# Changing a nanobody against a phosphopantetheine attachment site

The target is a phosphopantetheine attachment site from Alphaproteobacteria: MPAHDLTPRRCWDALLEAVTEILDDLGEEPGDMTRQTQINADLGLSSVEAIHLAITLENRLHIALRFEDLAVRDGDYVDDLALGEIHDFVLKSADIAVEAE

The starting nanobody, numbered sequentially along its chain, is: QVQLQESGGGLVQAGGSLRLSCAASGNISGIEGIGWYRQAPGKERELVASISNRGRTFYADSVKGRFTISRDNAKNTVYLQMNSLKPEDTAVYYCAALDGSLGPFLALFRGEFDYWGQGTQVTVSS

Modelled complex:
Amino acid sequence: MPAHDLTPRRCWDALLEAVTEILDDLGEEPGDMTRQTQINADLGLSSVEAIHLAITLENRLHIALRFEDLAVRDGDYVDDLALGEIHDFVLKSADIAVEAE
Amino acid sequence: QVQLQESGGGLVQAGGSLRLSCAASGNISGIEGIGWYRQAPGKERELVASISNRGRTFYADSVKGRFTISRDNAKNTVYLQMNSLKPEDTAVYYCAALDGSLGPFLALFRGEFDYWGQGTQVTVSS
């Protein structure tokens, strides 16, 4: 359990580790993952796995993430998420918590 | 439209085992996953384990290595084998199902599964 400040690199690594853990449970190996990688279209993660990912991220990063803030893009519910979008959201949430010092 | 019936709860000594069952019925063709939540008195519900239609499993860190979720597709039944039980596992355990036909990430944004059973009490005494 990390006790130090979160950085963009650590948040990205935590995201990739969480995705990799979920895919390992299915015997699948992820290809190269980038900011453009879509969790449903490219990785095959469904609603169940998305909930698993969200819980895993909150646990590893020890922050509260309000995933409902990702629900709407341009007035419509999103139907997929890129890893970069999730990373940006995590950084935004962590910056708010860190800046309160 | 989806009904979930839990069974198998009860009183057990610490270190013991229980097996919970969740039978699903009704219009289950859109269900993407079934899982177990638990709620101890005065606490919020937490997802303990789940299994997807594709066989992907999830376990909360607090139960990993002790609990095993499995599915019998012929009976539309999901099982939670709970071993090495601790007093901290005492809770009402709820079976819940995720309806994927409502949208690929709707449950993530709502924070919980869509259909719920009535709950079964698990009590672990020291």
């Amino acid at each position: 359990m990390p006790a130090h400040d979160l950085t963009p690199r650590r948040c990205w690594d935590a995201l990739l580790e969480a995705v990799t853990e979920i895919l390992d449970d299915l015997g699948e190996e992820p290809g190269d993952m980038t900011r453009q990688t879509q969790i449903n279209a490219d990785l095959g993660l469904s609603s169940v796995e998305a909930i698993h990912l969200a819980i895993t991220l909150e646990n590893r990063l020890h922050i509260a993430l309000r995933f409902e803030d990702l629900a709407v893009r341009d007035g419509d519910y999103v139907d997929d998420l890129a890893l970069g979008e999730i990373h940006d959201f995590v950084l935004k949430s962590a910056d708010i918590a860190v800046e309160a010092e | 439209q989806v009904q979930l019936q839990e069974s198998g709860g009860g009183l057990v000594q610490a270190g013991g085992s229980l097996r919970l069952s969740c039978a699903a019925s009704g219009n289950i063709s859109g269900i993407e996953g079934i899982g177990w939540y638990r709620q101890a008195p005065g606490k919020e519900r937490e997802l303990v384990a789940s299994i997807s239609n594709r066989g992907r499993t999830f376990y909360a860190d607090s139960v990993k290595g002790r609990f095993t979720i499995s599915r019998d597709n012929a009976k539309n039944t999901v099982y939670l084998q709970m071993n090495s039980l601790k007093p901290e596992d005492t809770a009402v355990y709820y079976c819940a199902a995720l309806d994927g036909s409502l949208g690929p990430f709707l449950a993530l944004f709502r924070g919980e599964f869509d259909y719920w059973g009535q709950g079964t009490q698990v009590t672990v005494s020291s």

All structures and shifts in binding described here come from computation, and none has been measured.

## p.Phe105Ile

What happens when CDR3 carries p.Phe105Ile?

Predicted affinity rises, and this design becomes the reference. The starting nanobody has no dependable placement, whereas Ile105 settles against target Ile39, Val78, Asp79, Asp80 and Leu81. An aliphatic side chain probably fits this partly hydrophobic patch better than a rigid ring.

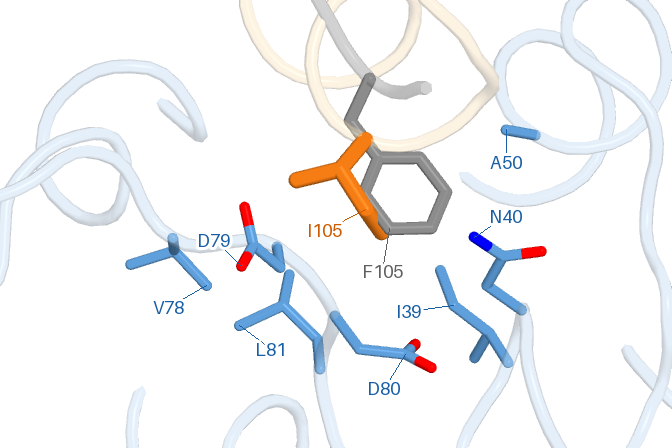
p.Phe105Ile near target Ile39 and Leu81, with the old side chain gray, the new one orange and target residues blue. The close-ups each come from a single predicted structure, whose polar contacts are dashed; the text counts only contacts that most of the models share.

## p.Leu108Pro and p.Phe109Tyr

How does CDR3 respond to p.Leu108Pro with p.Phe109Tyr?

The pair is predicted to be severely damaging, so the reference stands. Leu108 lies against target Ala50, Ala54 and Phe67, and Phe109 against target Phe67, Glu68, Leu70, Ala71 and Leu81. After the changes, no reliable complex emerges. Proline may distort the loop, or tyrosine's hydroxyl may suit this largely nonpolar surface poorly.

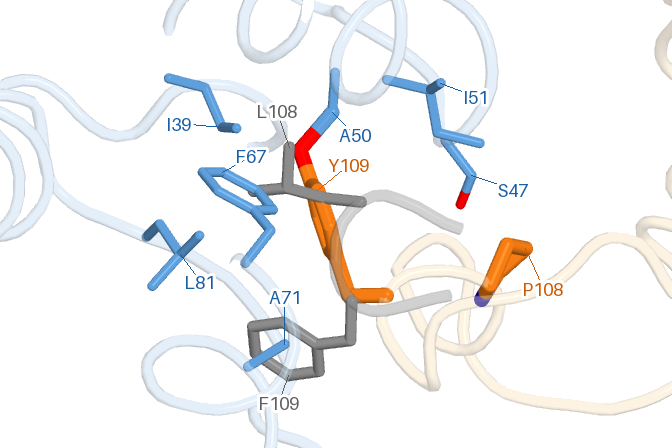
p.Leu108Pro and p.Phe109Tyr beside target Ala50, Phe67 and Leu81.

## p.Glu32Gln and p.Pro104Gly

What follows from p.Glu32Gln in CDR1 and p.Pro104Gly in CDR3?

Predicted affinity falls steeply, and neither is kept. In the reference, Glu32 hydrogen-bonds to the backbone of target Ser47 and Val48, while Pro104 rests on target Asn40. The new design's position is uncertain. Neutral glutamine may accept those bonds less well, and glycine may loosen the loop.

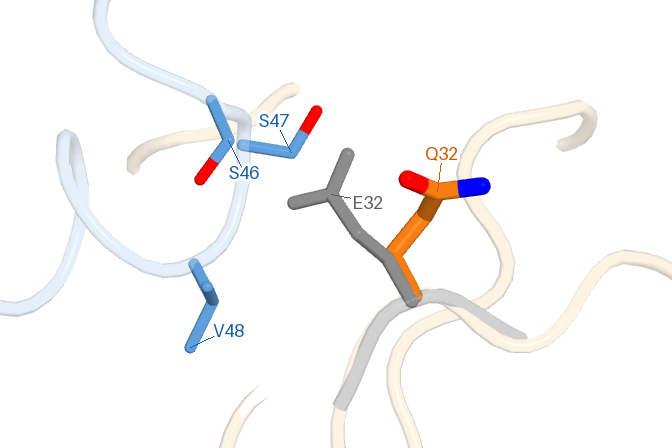
p.Glu32Gln, overlaid on the reference pose, by target Ser46, Ser47 and Val48.

## p.Phe58Leu and p.Ala107Gly

Where do p.Phe58Leu in CDR2 and p.Ala107Gly in CDR3 lead?

This design is predicted to bind better and takes over as the reference. Phe58 meets target His52 and Ile55; Leu58 keeps His52 and reaches target Ile22, Asp25, Leu26 and Glu49. Ala107's contacts with target Ser47 and Ile51 give way to a backbone hydrogen bond from Gly107 to Ser47. Binder Lys64 also gains a salt bridge with target Asp25, though binder Asp61 approaches the like-charged target Glu21. The smaller side chains may allow closer seating, but their effects cannot be separated.

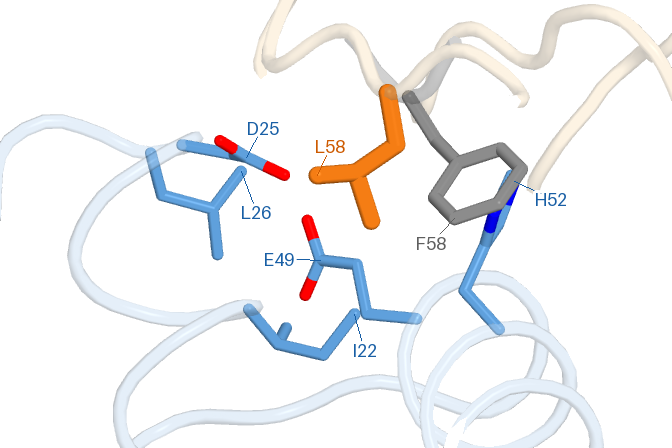
p.Phe58Leu near target Leu26, Glu49 and His52, with the old binder overlaid on the new pose.

## p.Gly107Thr and p.Phe113Asp

What is the effect of p.Gly107Thr and p.Phe113Asp in CDR3?

They are predicted to be strongly deleterious and are discarded. Gly107 bonds to target Ser47 and Phe113 covers target Val48 and Ile51, but the altered binder cannot be placed with confidence. Aspartate brings charge to a hydrophobic patch, and threonine may crowd the loop.

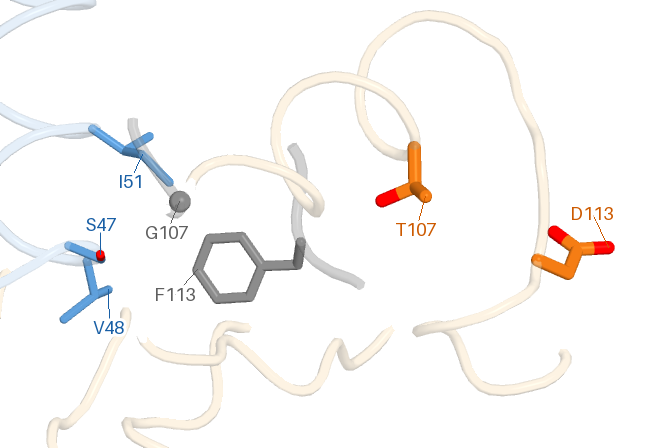
p.Gly107Thr and p.Phe113Asp, overlaid on the reference pose, by target Ser47, Val48 and Ile51.

## p.Ser52Arg and p.Leu108Arg

How does the binder fare with p.Ser52Arg in CDR2 and p.Leu108Arg in CDR3?

It is predicted to bind far worse, leaving the reference unchanged. Ser52 only grazes target Ser46, Val48 and Glu49, while Leu108 sits on target Ala50 and Phe67. With both arginines, no convincing arrangement appears. Although the target is acidic, burying a charge at the nonpolar site of Leu108 is probably costly.

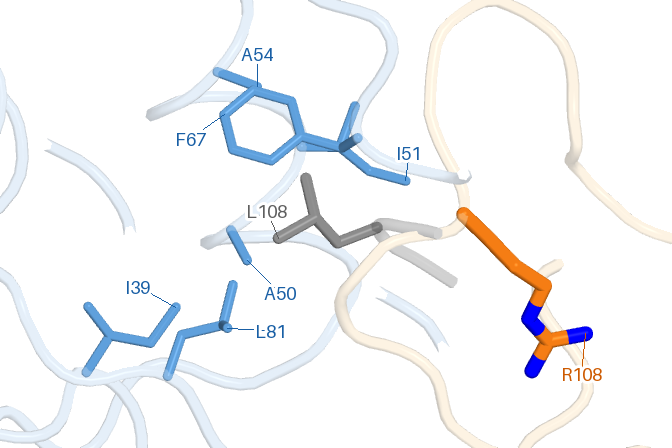
p.Leu108Arg, overlaid on the reference pose, near target Ala50, Ala54 and Phe67.

## p.Ser52Ala and p.Leu108Met

What about p.Ser52Ala and p.Leu108Met at the same positions?

Predicted affinity falls, and the reference remains. Ala52 meets target Val48 more fully than serine does, and Met108 adds target Ala54 to leucine's contacts. Elsewhere, binder Arg54 gains salt bridges with target Glu28 and Glu49, but binder Glu32 loses its bond to the target Val48 backbone and binder Leu47 leaves target His52. These mixed shifts do not clearly explain the decline.

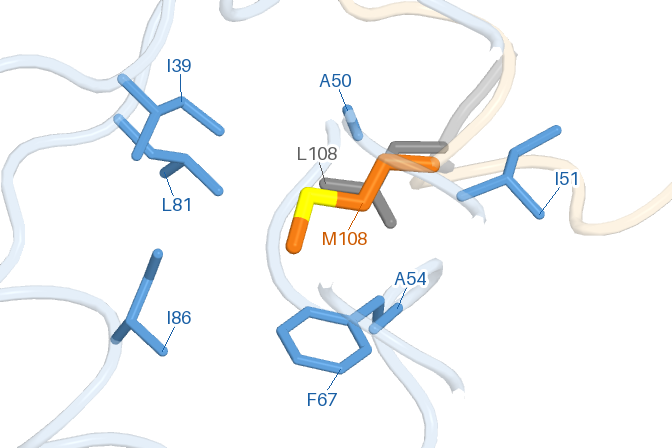
p.Leu108Met among target Ala50, Ala54 and Phe67.

## p.Leu106Val and p.Leu108Phe

What comes of p.Leu106Val with p.Leu108Phe in CDR3?

The combination is predicted to be advantageous and becomes the reference. Val106 retains leucine's backbone hydrogen bond to target Ser47. Phe108 keeps target Ala50 and Phe67 and extends to target Leu53, Ala54, Leu81 and Ile86. The ring plausibly fills this hydrophobic pocket more completely, although valine may contribute too.

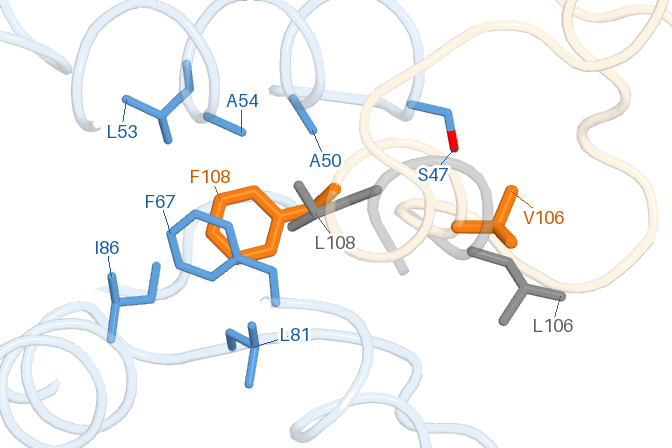
p.Leu106Val and p.Leu108Phe with target Ser47, Ala50, Leu53, Phe67 and Ile86.

## p.Pro104Arg and p.Gly107Leu

What do p.Pro104Arg and p.Gly107Leu do in CDR3?

Predicted affinity falls sharply, so both are dropped. Arg104 keeps a hydrogen bond to target Ser47 but loses proline's backbone-to-backbone bond there and its contact with target Asp79. Leu107 trades glycine's Ser47 bond for contacts with target Ala50, Phe67 and Leu81. The binder shifts, and its Leu47 and Ser50 leave target His52, suggesting that the reshaped loop unseats the rest of the interface.

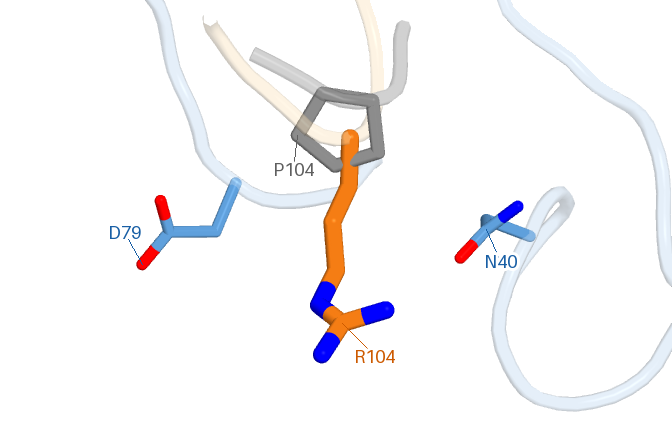
p.Pro104Arg near target Asn40 and Asp79.

## p.Phe108Tyr

How much does p.Phe108Tyr matter by itself?

It is predicted to be highly damaging and is not retained. Phe108 nestles among target Ala50, Leu53, Ala54, Phe67, Leu81 and Ile86, whereas Tyr108 yields no trustworthy complex. The only difference is a hydroxyl, for which the pocket probably offers neither room nor a hydrogen-bond partner.

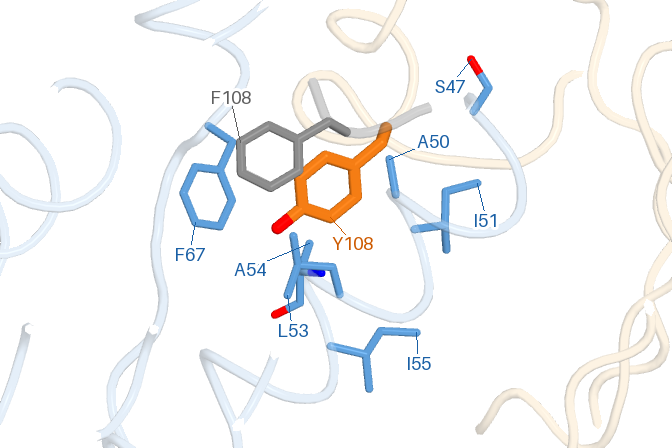
p.Phe108Tyr, overlaid on the reference pose, among target Ala50, Leu53, Ala54 and Phe67.

## p.Leu102Val and p.Pro104Tyr

How do p.Leu102Val and p.Pro104Tyr play out in CDR3?

The design is predicted to bind much worse and is set aside. Leu102 merely brushes target Tyr77, while Pro104 bonds through its backbone to target Ser47 and touches target Asp79. With both replaced, the binding mode is unresolved. Losing proline's backbone constraint is a plausible, unisolated cause.

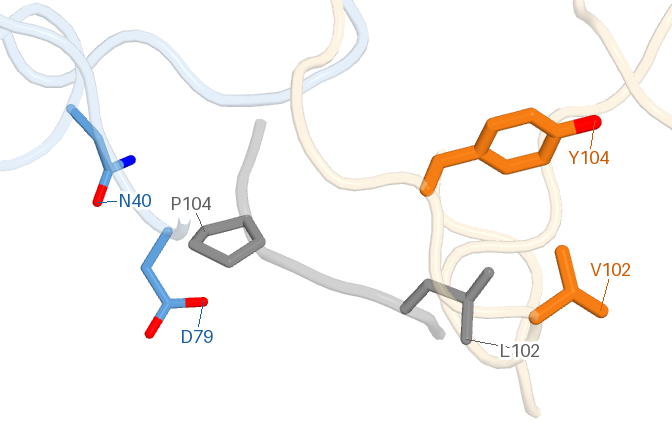
p.Leu102Val and p.Pro104Tyr, overlaid on the reference pose, with target Asn40 and Asp79.

## p.Gly33Leu and p.Gly107Gln

What results from p.Gly33Leu in CDR1 and p.Gly107Gln in CDR3?

A large fall in predicted affinity leaves the reference in place. Gly33 skims target Val48 and Gly107 bonds to target Ser47, but their replacements give no well-defined pose. Either site may lack space for a long side chain or depend on glycine's backbone freedom.

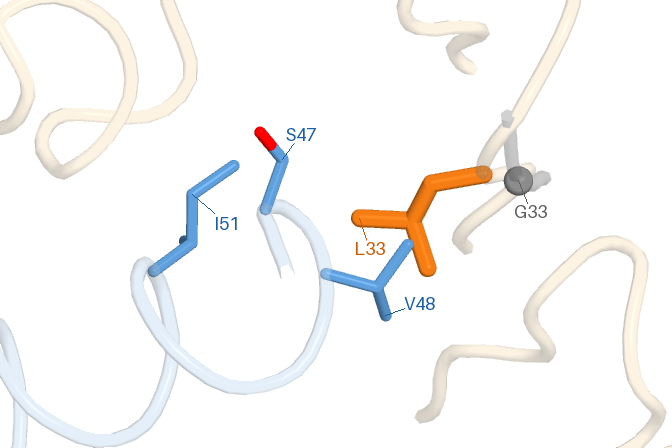
p.Gly33Leu, overlaid on the reference pose, near target Ser47, Val48 and Ile51.

## p.Gly100Ser

What does p.Gly100Ser do in CDR3?

It is predicted to be about neutral and is not carried forward. Gly100 has no consistent target contact, whereas Ser100 hydrogen-bonds to target Ser47. The new bond may only repay the cost of displacing water from the polar groups.

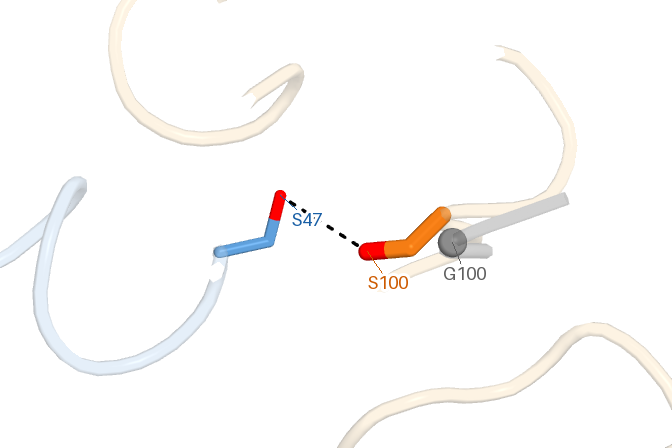
p.Gly100Ser beside target Ser47.

## p.Ser52Val and p.Ile105Met

How do p.Ser52Val in CDR2 and p.Ile105Met in CDR3 affect the design?

Together they are predicted to be beneficial, giving a new reference. Val52 extends serine's contact with target Val48 to target Glu49. Met105 keeps target Ile39, Asn40, Asp79 and Asp80, exchanging target Leu81 for Ala50. Binder Glu32 regains its bond to the target Val48 backbone, and a backbone bond to target Ser47 passes from binder Val106 to Phe108. Valine's nonpolar bulk and methionine's flexibility may both improve the fit.

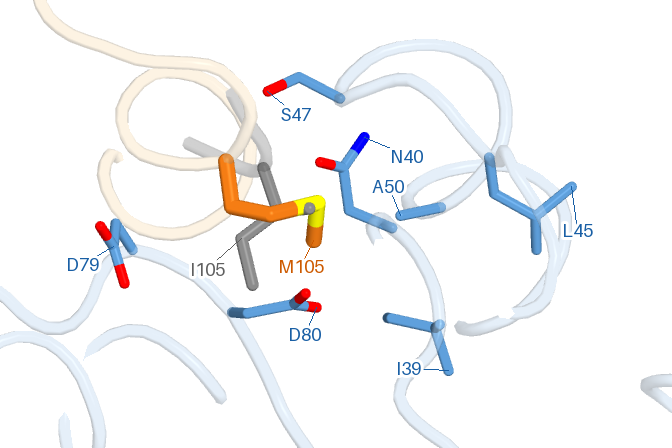
p.Ile105Met among target Ile39, Asn40, Ala50 and Asp80.

## p.Tyr59His and p.Met105Ile

What happens with p.Tyr59His in CDR2 and p.Met105Ile in CDR3?

Predicted affinity falls, and the reference holds. Position 59 stays peripheral, glancing off target Asp25 instead of His52. Ile105 returns from target Ala50 to Leu81, and binder Phe108 loses its bond and contact with target Ser47. This hints that methionine seats the loop better, though histidine may share responsibility.

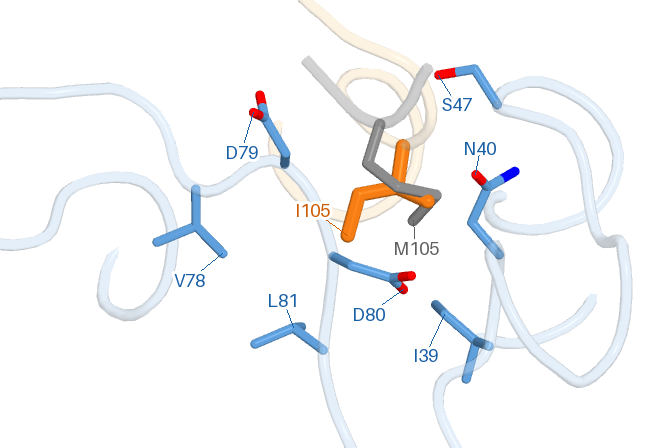
p.Met105Ile near target Ile39, Asp79 and Leu81.

## p.Met105Phe and p.Phe108Tyr

How does CDR3 take p.Met105Phe together with p.Phe108Tyr?

The pair is predicted to be very deleterious and is rejected. Phe105 keeps target Ile39 and Ala50 and adds Ser46, but loses Asn40, Asp79 and Asp80. Tyr108 gives up phenylalanine's contacts with target Ala50, Ala54 and Phe67, just grazing Ser47 and Ile51. Both residues have fared poorly in earlier predictions, so each probably contributes.

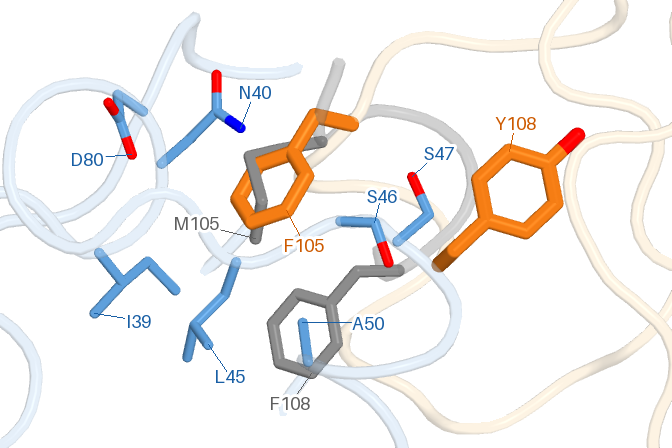
p.Met105Phe and p.Phe108Tyr near target Ile39, Ser47 and Ala50.

## p.Val52Ser and p.Gly100Ser

What is the outcome of p.Val52Ser in CDR2 with p.Gly100Ser in CDR3?

This design is predicted to bind far worse, and the reference stays. Ser52 keeps valine's contacts and adds a hydrogen bond to target Glu49, while Ser100 again bonds to target Ser47. However, binder Glu32 loses its bonds to target Ser46 and Val48. Since p.Gly100Ser alone is about neutral in an earlier design, losing valine is the likelier cause.

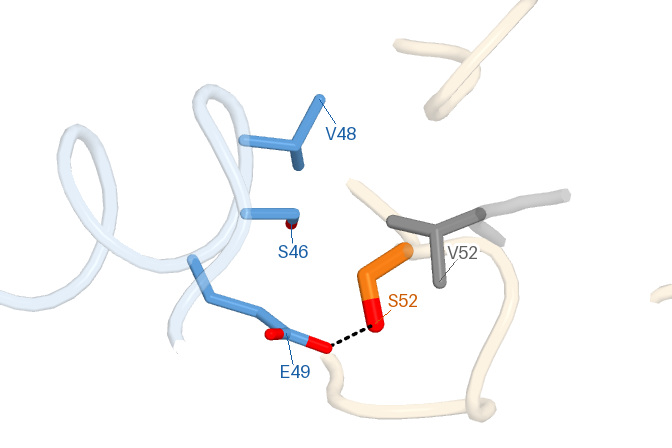
p.Val52Ser beside target Ser46, Val48 and Glu49.

## p.Arg54Lys and p.Gly107Trp

What do p.Arg54Lys in CDR2 and p.Gly107Trp in CDR3 bring?

Predicted affinity falls a long way, and neither is adopted. Arg54 lightly touches target Gly44, as Gly107 does target Ser47; neither replacement makes a lasting contact. Binder Phe108 also loses its backbone bond to target Ser47, suggesting that the bulky neighboring tryptophan disturbs the loop.

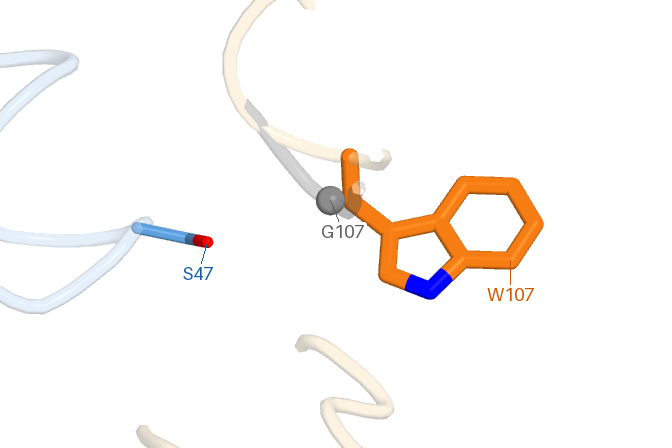
p.Gly107Trp near target Ser47.

## p.Gly107Lys and p.Phe109Pro

Where do p.Gly107Lys and p.Phe109Pro in CDR3 leave the design?

It is predicted to bind dramatically worse, so the reference is unchanged. Gly107 lies close to target Ser47, and Phe109 spans target Leu70, Ala71, Val78 and Leu81. The altered binder has no credible placement. Proline removes that aromatic cover, while lysine may crowd the loop.

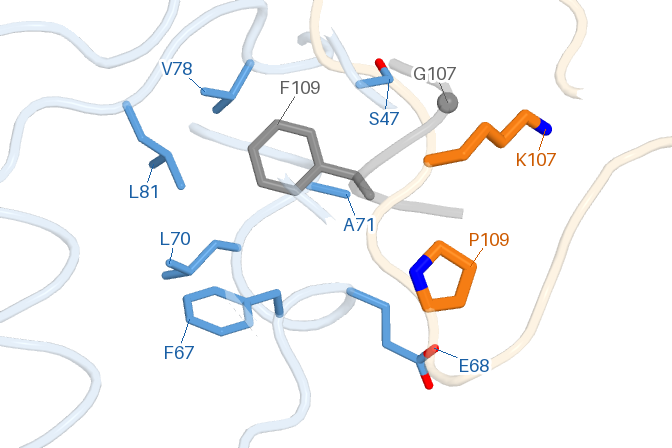
p.Gly107Lys and p.Phe109Pro, overlaid on the reference pose, near target Ser47, Leu70 and Leu81.

## The resulting design and the target's preferences

The best design carries p.Ser52Val, p.Phe58Leu, p.Phe105Met, p.Leu106Val, p.Ala107Gly and p.Leu108Phe. It has a confidently modelled interface and is predicted to bind far better than the start.

Its sequence is: QVQLQESGGGLVQAGGSLRLSCAASGNISGIEGIGWYRQAPGKERELVASIVNRGRTLYADSVKGRFTISRDNAKNTVYLQMNSLKPEDTAVYYCAALDGSLGPMVGFFRGEFDYWGQGTQVTVSS

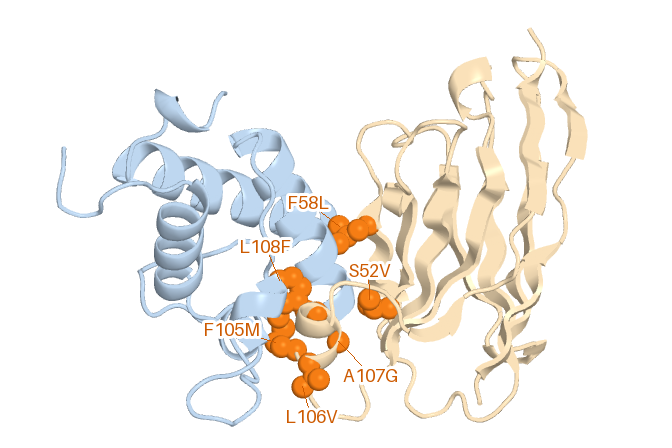
The final complex, with the target pale blue, the binder pale orange and side chains that differ from the start as orange spheres.

The predictions favor a hydrophobic CDR3. Binder Phe108 covers target Ala50, Ile51, Ala54 and Phe67; Phe109 covers target Leu70, Ala71, Val78 and Leu81; and Phe113 covers target Val48 and Ile51. Binder position 105, beside target Ile39, suits an aliphatic side chain, apparently methionine most. In CDR2, nonpolar Val52 and Leu58 are favored around target Val48, Glu49 and His52.

Polar contacts frame this core in the model. Binder Glu32 bonds to target Ser46 and the backbone of Ser47 and Val48, while the backbones of binder Pro104 and Phe108 bond to target Ser47. Binder Arg56 pairs with target Glu28 and Glu49, and binder Lys64 with target Glu21 and Asp25.

Most clearly, the predictions disfavor tyrosine at binder position 108. Evidence from paired changes also argues against charge or proline at the aromatic positions, phenylalanine at 105, replacing Pro104, and large side chains at 107. They favor close nonpolar fit and a preserved loop shape over simply adding hydrogen bonds.